Design review of a minibinder against a putative pre-16S rRNA nuclease

The target is a putative pre-16S rRNA nuclease from Pseudomonadota: MPEVSKPRTVLAFDFGARRIGVAIGQDITGTGTPLGIINNYNGLIDHDAIEAILKEWQPTIIVVGIPRHTDGSISKMQKEVESFIKELQRYKLNIQTVDERYTSIEAKNVLKLARISGTRGRISKEMIDSAAAVLIAERYLSSN

The starting minibinder is: SEIERLERKRDLLSFQMAYVAIRAEQFRQHQRDNGPTDDIREKLRVLAGIYNDALRQYNRVEARLAELQ

Modelled complex:
């Protein structure tokens, strides 16, 4: 019978003011599964959408990408991400962050994956945002 | 609306299947280049399960959309 702890499933977010990219990451594969986006209305987080994902996937860890400036200063976007993280505390899951600063090669890979995922190269903003969330999930899994 | 929700889910499932298939092919290519391992077999088994679950959902969404339209 299985004797090791259950492989972790992580829920990853690429936060944006209007759209949040979403992906699930799984330990077994070390890969992410893009889940699309959550639309934010009037700056309000759509918690019903998040709860539906939590119910379906039962992740044990939430991972949020944090876009830091290369000089270490705190951007407006970083403050908004931190506010988003505070809202996620209601779900009572372990919340971890991933630094997005060193992602030029990974950004190229996200764009490549988003382009390849379309059969004729059609790439939607939803696919791009969700692919970015996949990158966040995979970066967390490779480092933890 | 229910139709709009289902259309979004269908599109996302299609993207999900395409992405999983790409990752599975990357592991298959690694296997061809370096030989099979139990680790790669397990990754491929898991990815196949994810793909098949997405495909079942996709077909269910397609059937429901046909029913509503």
């Amino acid at each position: 019978m299985p004797e090791v702890s259950k492989p972790r499933t992580v829920l990853a977010f690429d936060f944006g003011a209007r759209r949040i990219g979403v992906a699930i990451g799984q330990d077994i594969t070390g890969t992410g599964t893009p889940l699309g986006i959550i639309n934010n209305y009037n700056g309000l987080i759509d918690h019903d959408a998040i709860e539906a994902i939590l119910k379906e996937w039962q992740p044990t860890i939430i991972v949020v990408g944090i876009p830091r400036h290369t000089d270490g200063s705190i951007s407006k976007m970083q403050k908004e991400v931190e506010s988003f993280i505070k809202e996620l505390q209601r779900y009572k899951l372990n919340i971890q962050t991933v630094d997005e600063r060193y992602t030029s090669i990974e950004a190229k890979n996200v764009l490549k994956l988003a382009r390849i995922s379309g059969t004729r190269g059609r790439i939607s903003k939803e696919m791009i945002d969700s692919a970015a969330a996949v990158l966040i999930a995979e970066r967390y899994l490779s480092s933890n | 609306s229910e139709i709009e929700r289902l259309e979004r889910k269908r599109d996302l499932l299609s993207f999900q299947m395409a992405y999983v298939a790409i990752r599975a092919e990357q592991f298959r290519q690694h296997q061809r280049d370096n030989g099979p391992t139990d680790d790669i077999r397990e990754k491929l088994r898991v990815l196949a399960g994810i793909y098949n679950d997405a495909l079942r959902q996709y077909n269910r969404v397609e059937a429901r959309l046909a029913e509503l339209q």

All structures and binding outcomes here are predicted by computation, and none has been measured.

Round 1 applies Gln16Leu/Arg45Asp to the starting binder and is predicted to destabilize the complex greatly. Gln16, on the binder's first helix, rests against target Thr33 and hydrogen-bonds to the backbone of target Pro34, while Arg45, on the second helix, has no lasting contact. Leucine cannot form that bond, which may contribute, but the variant has no reliable pose to inspect. The starting sequence remains the working design.

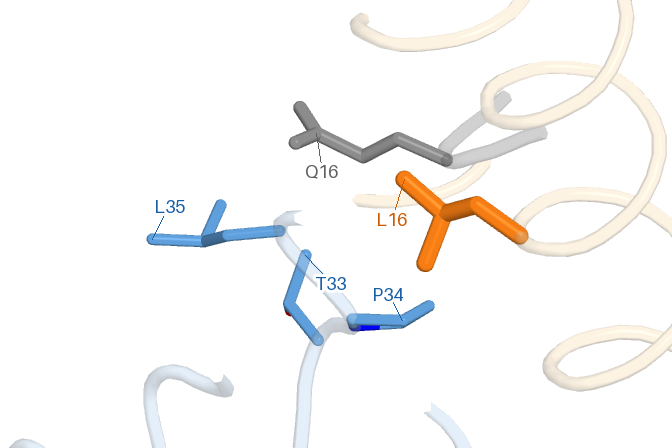
Binder Gln16Leu near target Thr33, Pro34 and Leu35, with the old side chain gray, the new one orange and target residues blue. Each close-up shows one of several predicted models, with close polar atoms joined by dashes; the text counts only contacts that most of the models share.

Round 2, Tyr19Leu/Val46Lys, is predicted to destabilize the complex. Tyr19 on the first helix touches target Pro34 and Val134 and hydrogen-bonds to target Glu138, and Val46 on the second lies against target Ile28 and Thr29. The variant cannot be placed with confidence. Losing the ring or putting a charge beside the target's isoleucine could be responsible, and neither substitution is kept.

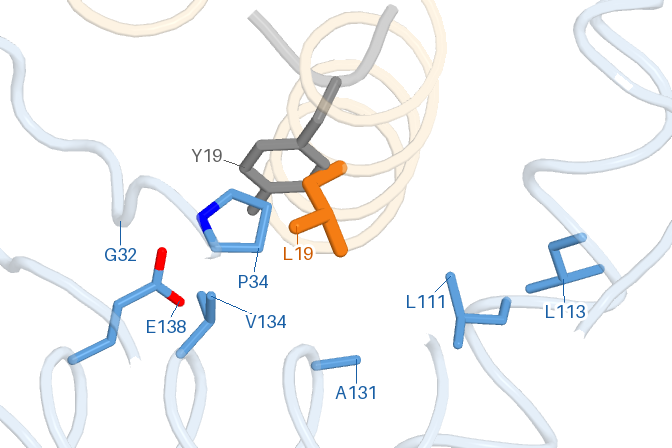
Binder Tyr19Leu among target residues including Pro34, Leu111, Val134 and Glu138.

Round 3, Leu12Arg/Tyr19Phe, is predicted to stabilize the complex greatly. On the first helix, Arg12 keeps leucine's contacts with target Leu35 and Gly36. Binder Phe19 gives up the bond to target Glu138 but adds target Leu111 to Pro34 and Val134. Nearby, binder Phe15 gains target Ile116, while binder Gln16 loses its backbone hydrogen bond. A ring without a hydroxyl may suit this nonpolar patch better, though the two substitutions cannot be judged separately. Both enter the working design.

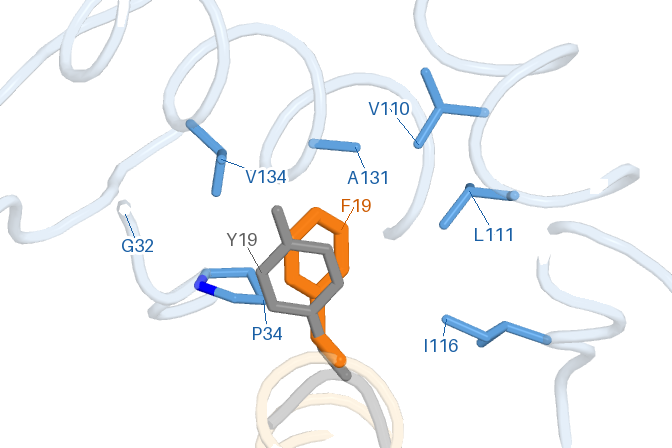
Binder Tyr19Phe with target Pro34, Leu111, Ile116 and Val134.

In round 4, Ile22Leu/Ile50His is predicted to destabilize the complex severely relative to the new working design. Ile22 on the first helix meets target Ala114 and Ile116, whereas Ile50 on the second only grazes target Gln26, Thr33 and Trp57. Altered branching or added polarity might spoil the fit, but no dependable pose emerges to show which.

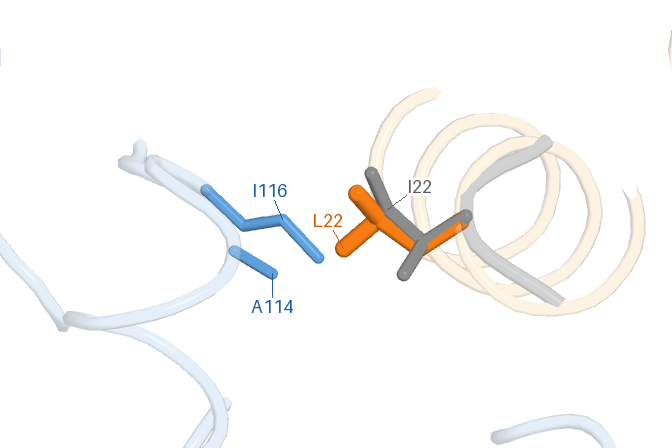
Binder Ile22Leu beside target Ala114 and Ile116, with the variant laid onto the earlier pose.

Round 5 tries Arg12Leu/Phe19Lys, and the prediction is a large destabilization. The binder's placement becomes uncertain. Leucine at binder position 12 already touched target Leu35 and Gly36 in the starting design, so suspicion falls more on lysine, which would bring a charge to the target's nonpolar Pro34, Leu111 and Val134.

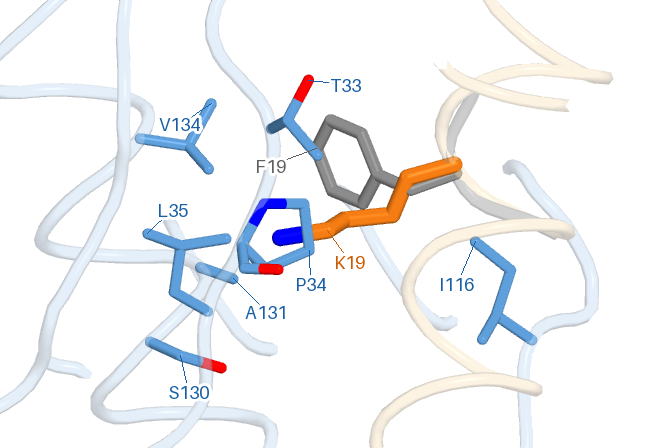
Binder Phe19Lys overlaid on the earlier pose, near target Pro34, Ala131 and Val134.

Phe19Ile/Val46Lys, in round 6, is predicted to destabilize the complex strongly, and yields no trustworthy pose. Isoleucine stays hydrophobic but may not span target Pro34, Leu111 and Val134 as the flat ring does. Lysine again replaces the valine beside target Ile28 and Thr29, so either change could be at fault.

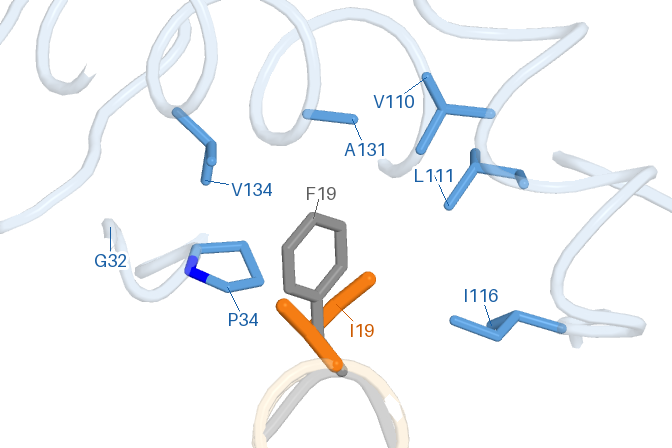
Binder Phe19Ile overlaid on the earlier pose, with target Pro34, Leu111 and Val134.

Round 7 introduces Phe19Trp/Phe27Lys, which is predicted to destabilize the complex greatly. Binder Trp19 hydrogen-bonds to target Thr31 and Glu138 and lies against target Val110, Val134, Leu135 and Glu138, leaving Pro34 and Leu111. Lys27, on the first helix, loses phenylalanine's contact with target Thr31. The binder shifts, gaining contacts around target Thr119 and Arg120 but losing those from its Arg12 to target Gly36, its Phe15 to target Ile116 and its Lys43 to the backbone of target Ile28. The larger ring may push the helix out of register, at a cost the new bonds do not repay.

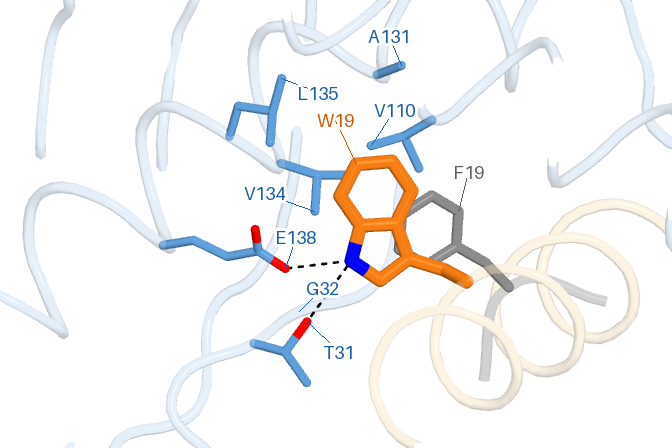
Binder Phe19Trp with target Thr31, Val110, Val134, Leu135 and Glu138.

With Gln16Arg/Phe19Arg in round 8, the complex is predicted to be heavily destabilized. The binder adopts a different pose, in which neither arginine holds on to the target. Long, charged side chains probably make poor replacements against target Thr33 and the nonpolar patch around target Pro34.

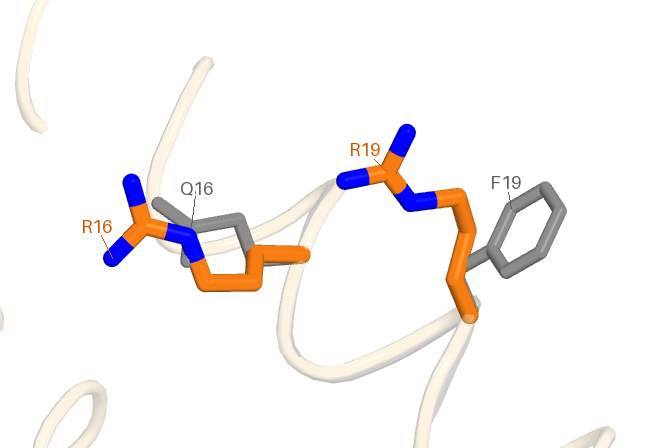
Binder Gln16Arg/Phe19Arg, with the old binder laid onto the new pose.

Round 9, Arg12Met/Gln16Trp, is predicted to destabilize the complex sharply. The replaced residues lie along a target strand, Arg12 at target Leu35 and Gly36 and Gln16 at target Thr33. Tryptophan may be too bulky there, although the variant's pose is too uncertain to confirm this.

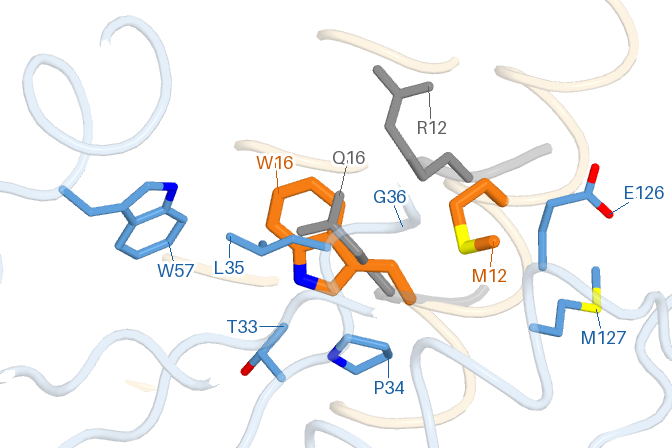
Binder Arg12Met/Gln16Trp near target Thr33, Pro34, Leu35 and Gly36.

Round 10 brings Ser14Ala/Asp53Asn, which is predicted to stabilize the complex. Asp53, on the binder's second helix, sits close to the like charge of target Glu56, and neutral Asn53 forms a hydrogen bond to it instead. Binder position 14 has no steady contact before or after, though alanine may favor the first helix's fold. Binder Gln16 also regains its bond to the backbone of target Pro34. Relief of repulsion is a plausible explanation, but it is not tested alone. The working design takes both substitutions.

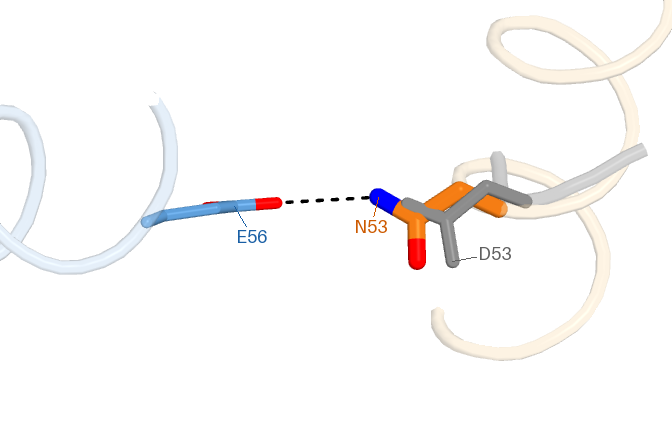
Binder Asp53Asn beside target Glu56.

For round 11, Phe15Leu/Leu47Thr, a large destabilization of the updated complex is predicted. Phe15 on the first helix reaches target Pro34, Leu111, Ile116 and Met127, of which leucine keeps only Pro34 and Met127. On the second helix, Thr47 merely brushes target Thr29, where Leu47 was seated, and binder Phe27 moves from target Thr31 to Thr29. Both smaller side chains appear to surrender useful packing.

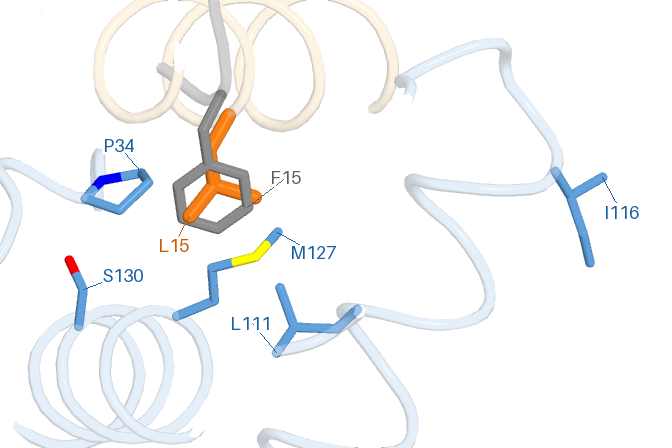
Binder Phe15Leu with target Pro34, Leu111, Ile116 and Met127.

Round 12 tests Phe15Leu/Gln57Tyr and is predicted to destabilize the complex greatly. This time binder Leu15 loses only target Leu111, while Tyr57 on the second helix loses glutamine's hydrogen bond to target Glu56. Binder Asp11, Ala18 and Phe19 gain interactions with target Thr119, Ile116 and Ala131 respectively, apparently without compensating. Rounds 11 and 12 together suggest that the reach of the Phe15 ring matters.

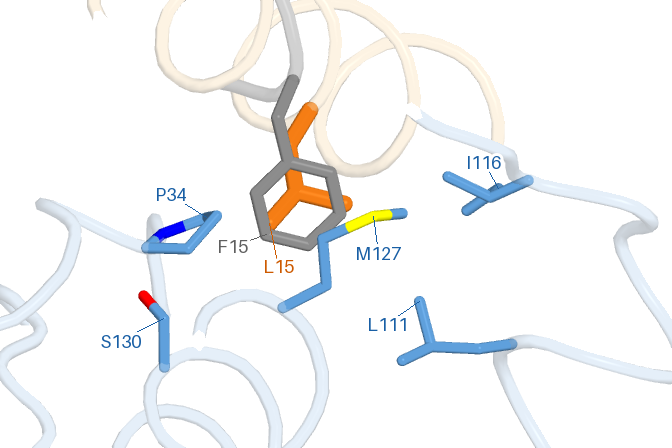
Binder Phe15Leu amid target Pro34, Leu111, Ile116, Met127 and Ser130.

In round 13, Phe15Tyr/Arg23Asp is predicted to destabilize the complex. Arg23, on the first helix, touches target Thr31 and forms a salt bridge with target Glu138. Aspartate would face that glutamate with a like charge, and tyrosine would add a hydroxyl to a nonpolar site. Either might explain the different pose, in which neither new residue keeps a steady contact.

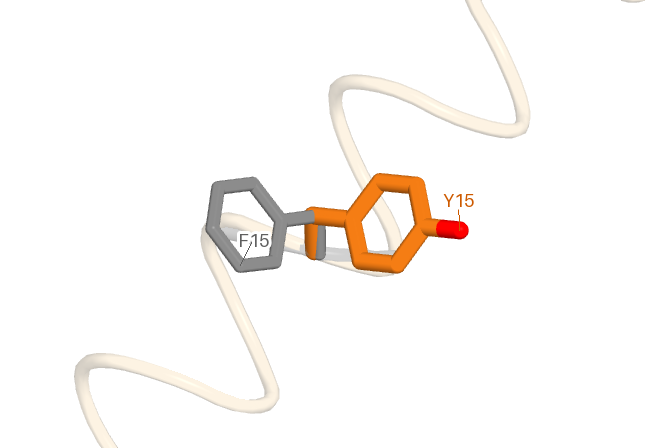
Binder Phe15Tyr, with the old binder superimposed on the new pose.

Arg12Phe/Phe19Glu follows in round 14, with a predicted destabilization of the complex. The binder sits differently, its position 12 leaving target Gly36 and its position 19 leaving target Pro34, Leu111 and Val134. The cost of burying a carboxylate on that patch is a likely contributor.

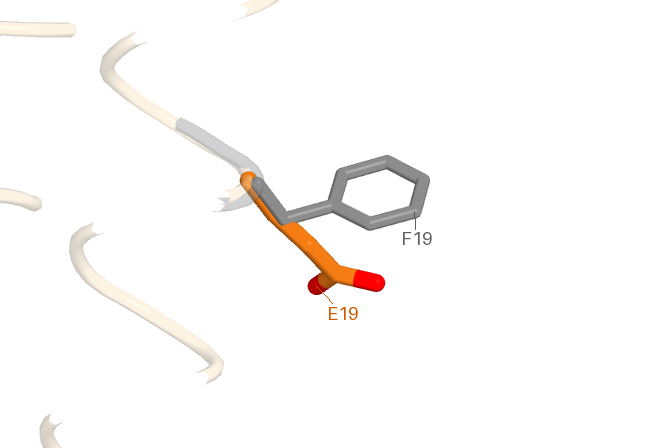
Binder Phe19Glu, with the old binder placed on the new pose.

Round 15, Gln16Phe/Phe19Met, is predicted to destabilize the complex severely, and no pose is convincing. Phenylalanine cannot reproduce glutamine's bond to the backbone of target Pro34, and flexible methionine may cover target Pro34, Leu111 and Val134 less well than a rigid ring.

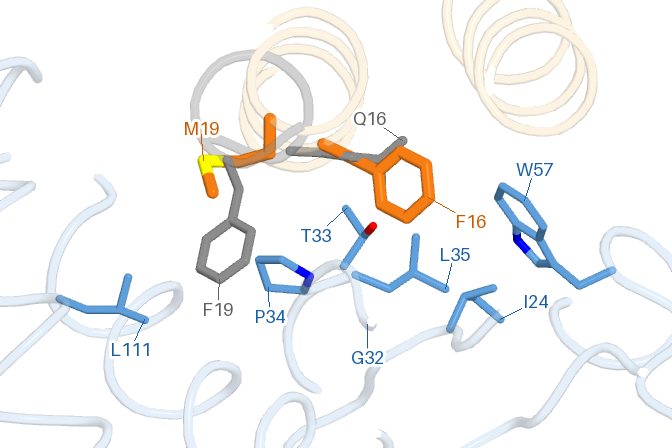
Binder Gln16Phe/Phe19Met near target Thr33, Pro34, Trp57 and Leu111.

Round 16 makes the substitutions Phe19Leu/Ile22Glu, which are predicted to destabilize the complex. The pose changes, and neither residue stays in contact. Leucine removes the ring from the patch around target Val134, and glutamate puts a charge where isoleucine met target Ala114 and Ile116, so both plausibly weaken hydrophobic packing.

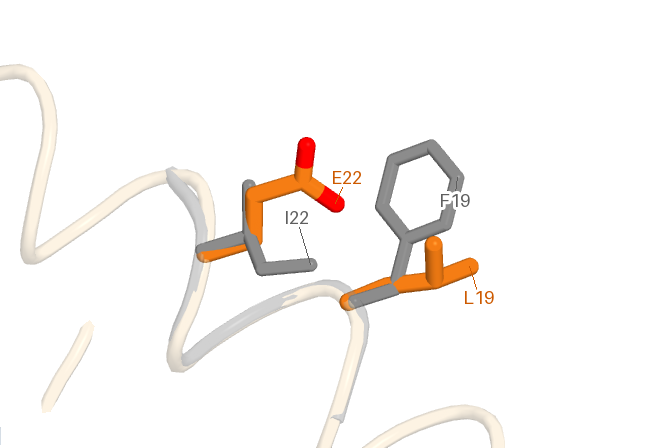
Binder Phe19Leu/Ile22Glu, with the old binder laid onto the new pose.

The best design overall is the working design from round 10, carrying Leu12Arg/Ser14Ala/Tyr19Phe/Asp53Asn. Its interface is confidently modelled, and its complex is predicted to be far more stable than the starting one. Its sequence is: SEIERLERKRDRLAFQMAFVAIRAEQFRQHQRDNGPTDDIREKLRVLAGIYNNALRQYNRVEARLAELQ

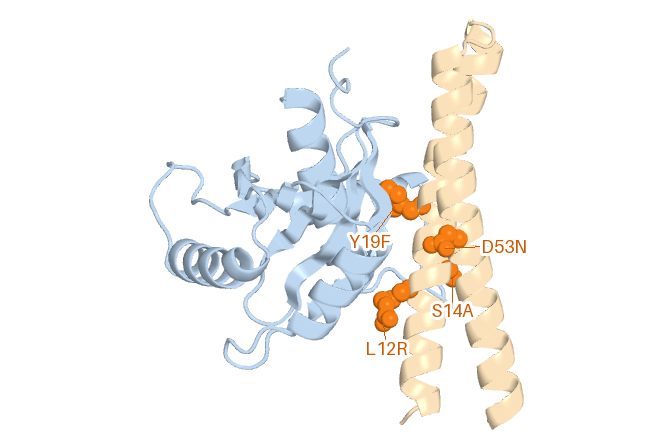
The whole final complex, with the target pale blue, the binder pale orange and side chains that differ from the start as orange spheres.

The predictions favor a hydrophobic center on the binder's first helix. Phe15 and Phe19 share target Pro34 and Leu111 and between them reach target Ile116, Met127 and Val134, while binder Ile22 covers target Ala114 and Ile116. Around this center they favor binder Arg12 beside target Gly36, Gln16 bonding to the backbone of target Pro34, Arg23 pairing with target Glu138 and Phe27 against target Thr31. On the second helix they favor nonpolar Val46 and Leu47 at the target's Ile28 and Thr29 loop, Lys43 bonding to that loop's backbone, Ile50 against target Trp57, and the neutral amides Asn53 and Gln57 facing target Glu56.

Because every round pairs two substitutions, preferences at single positions remain inferences. With that limit, the predictions argue against charges in the hydrophobic center, nonaromatic side chains or larger rings at binder positions 15 and 19, hydrophobic or bulky replacements for binder Gln16, and acidic residues opposite target Glu56 or Glu138.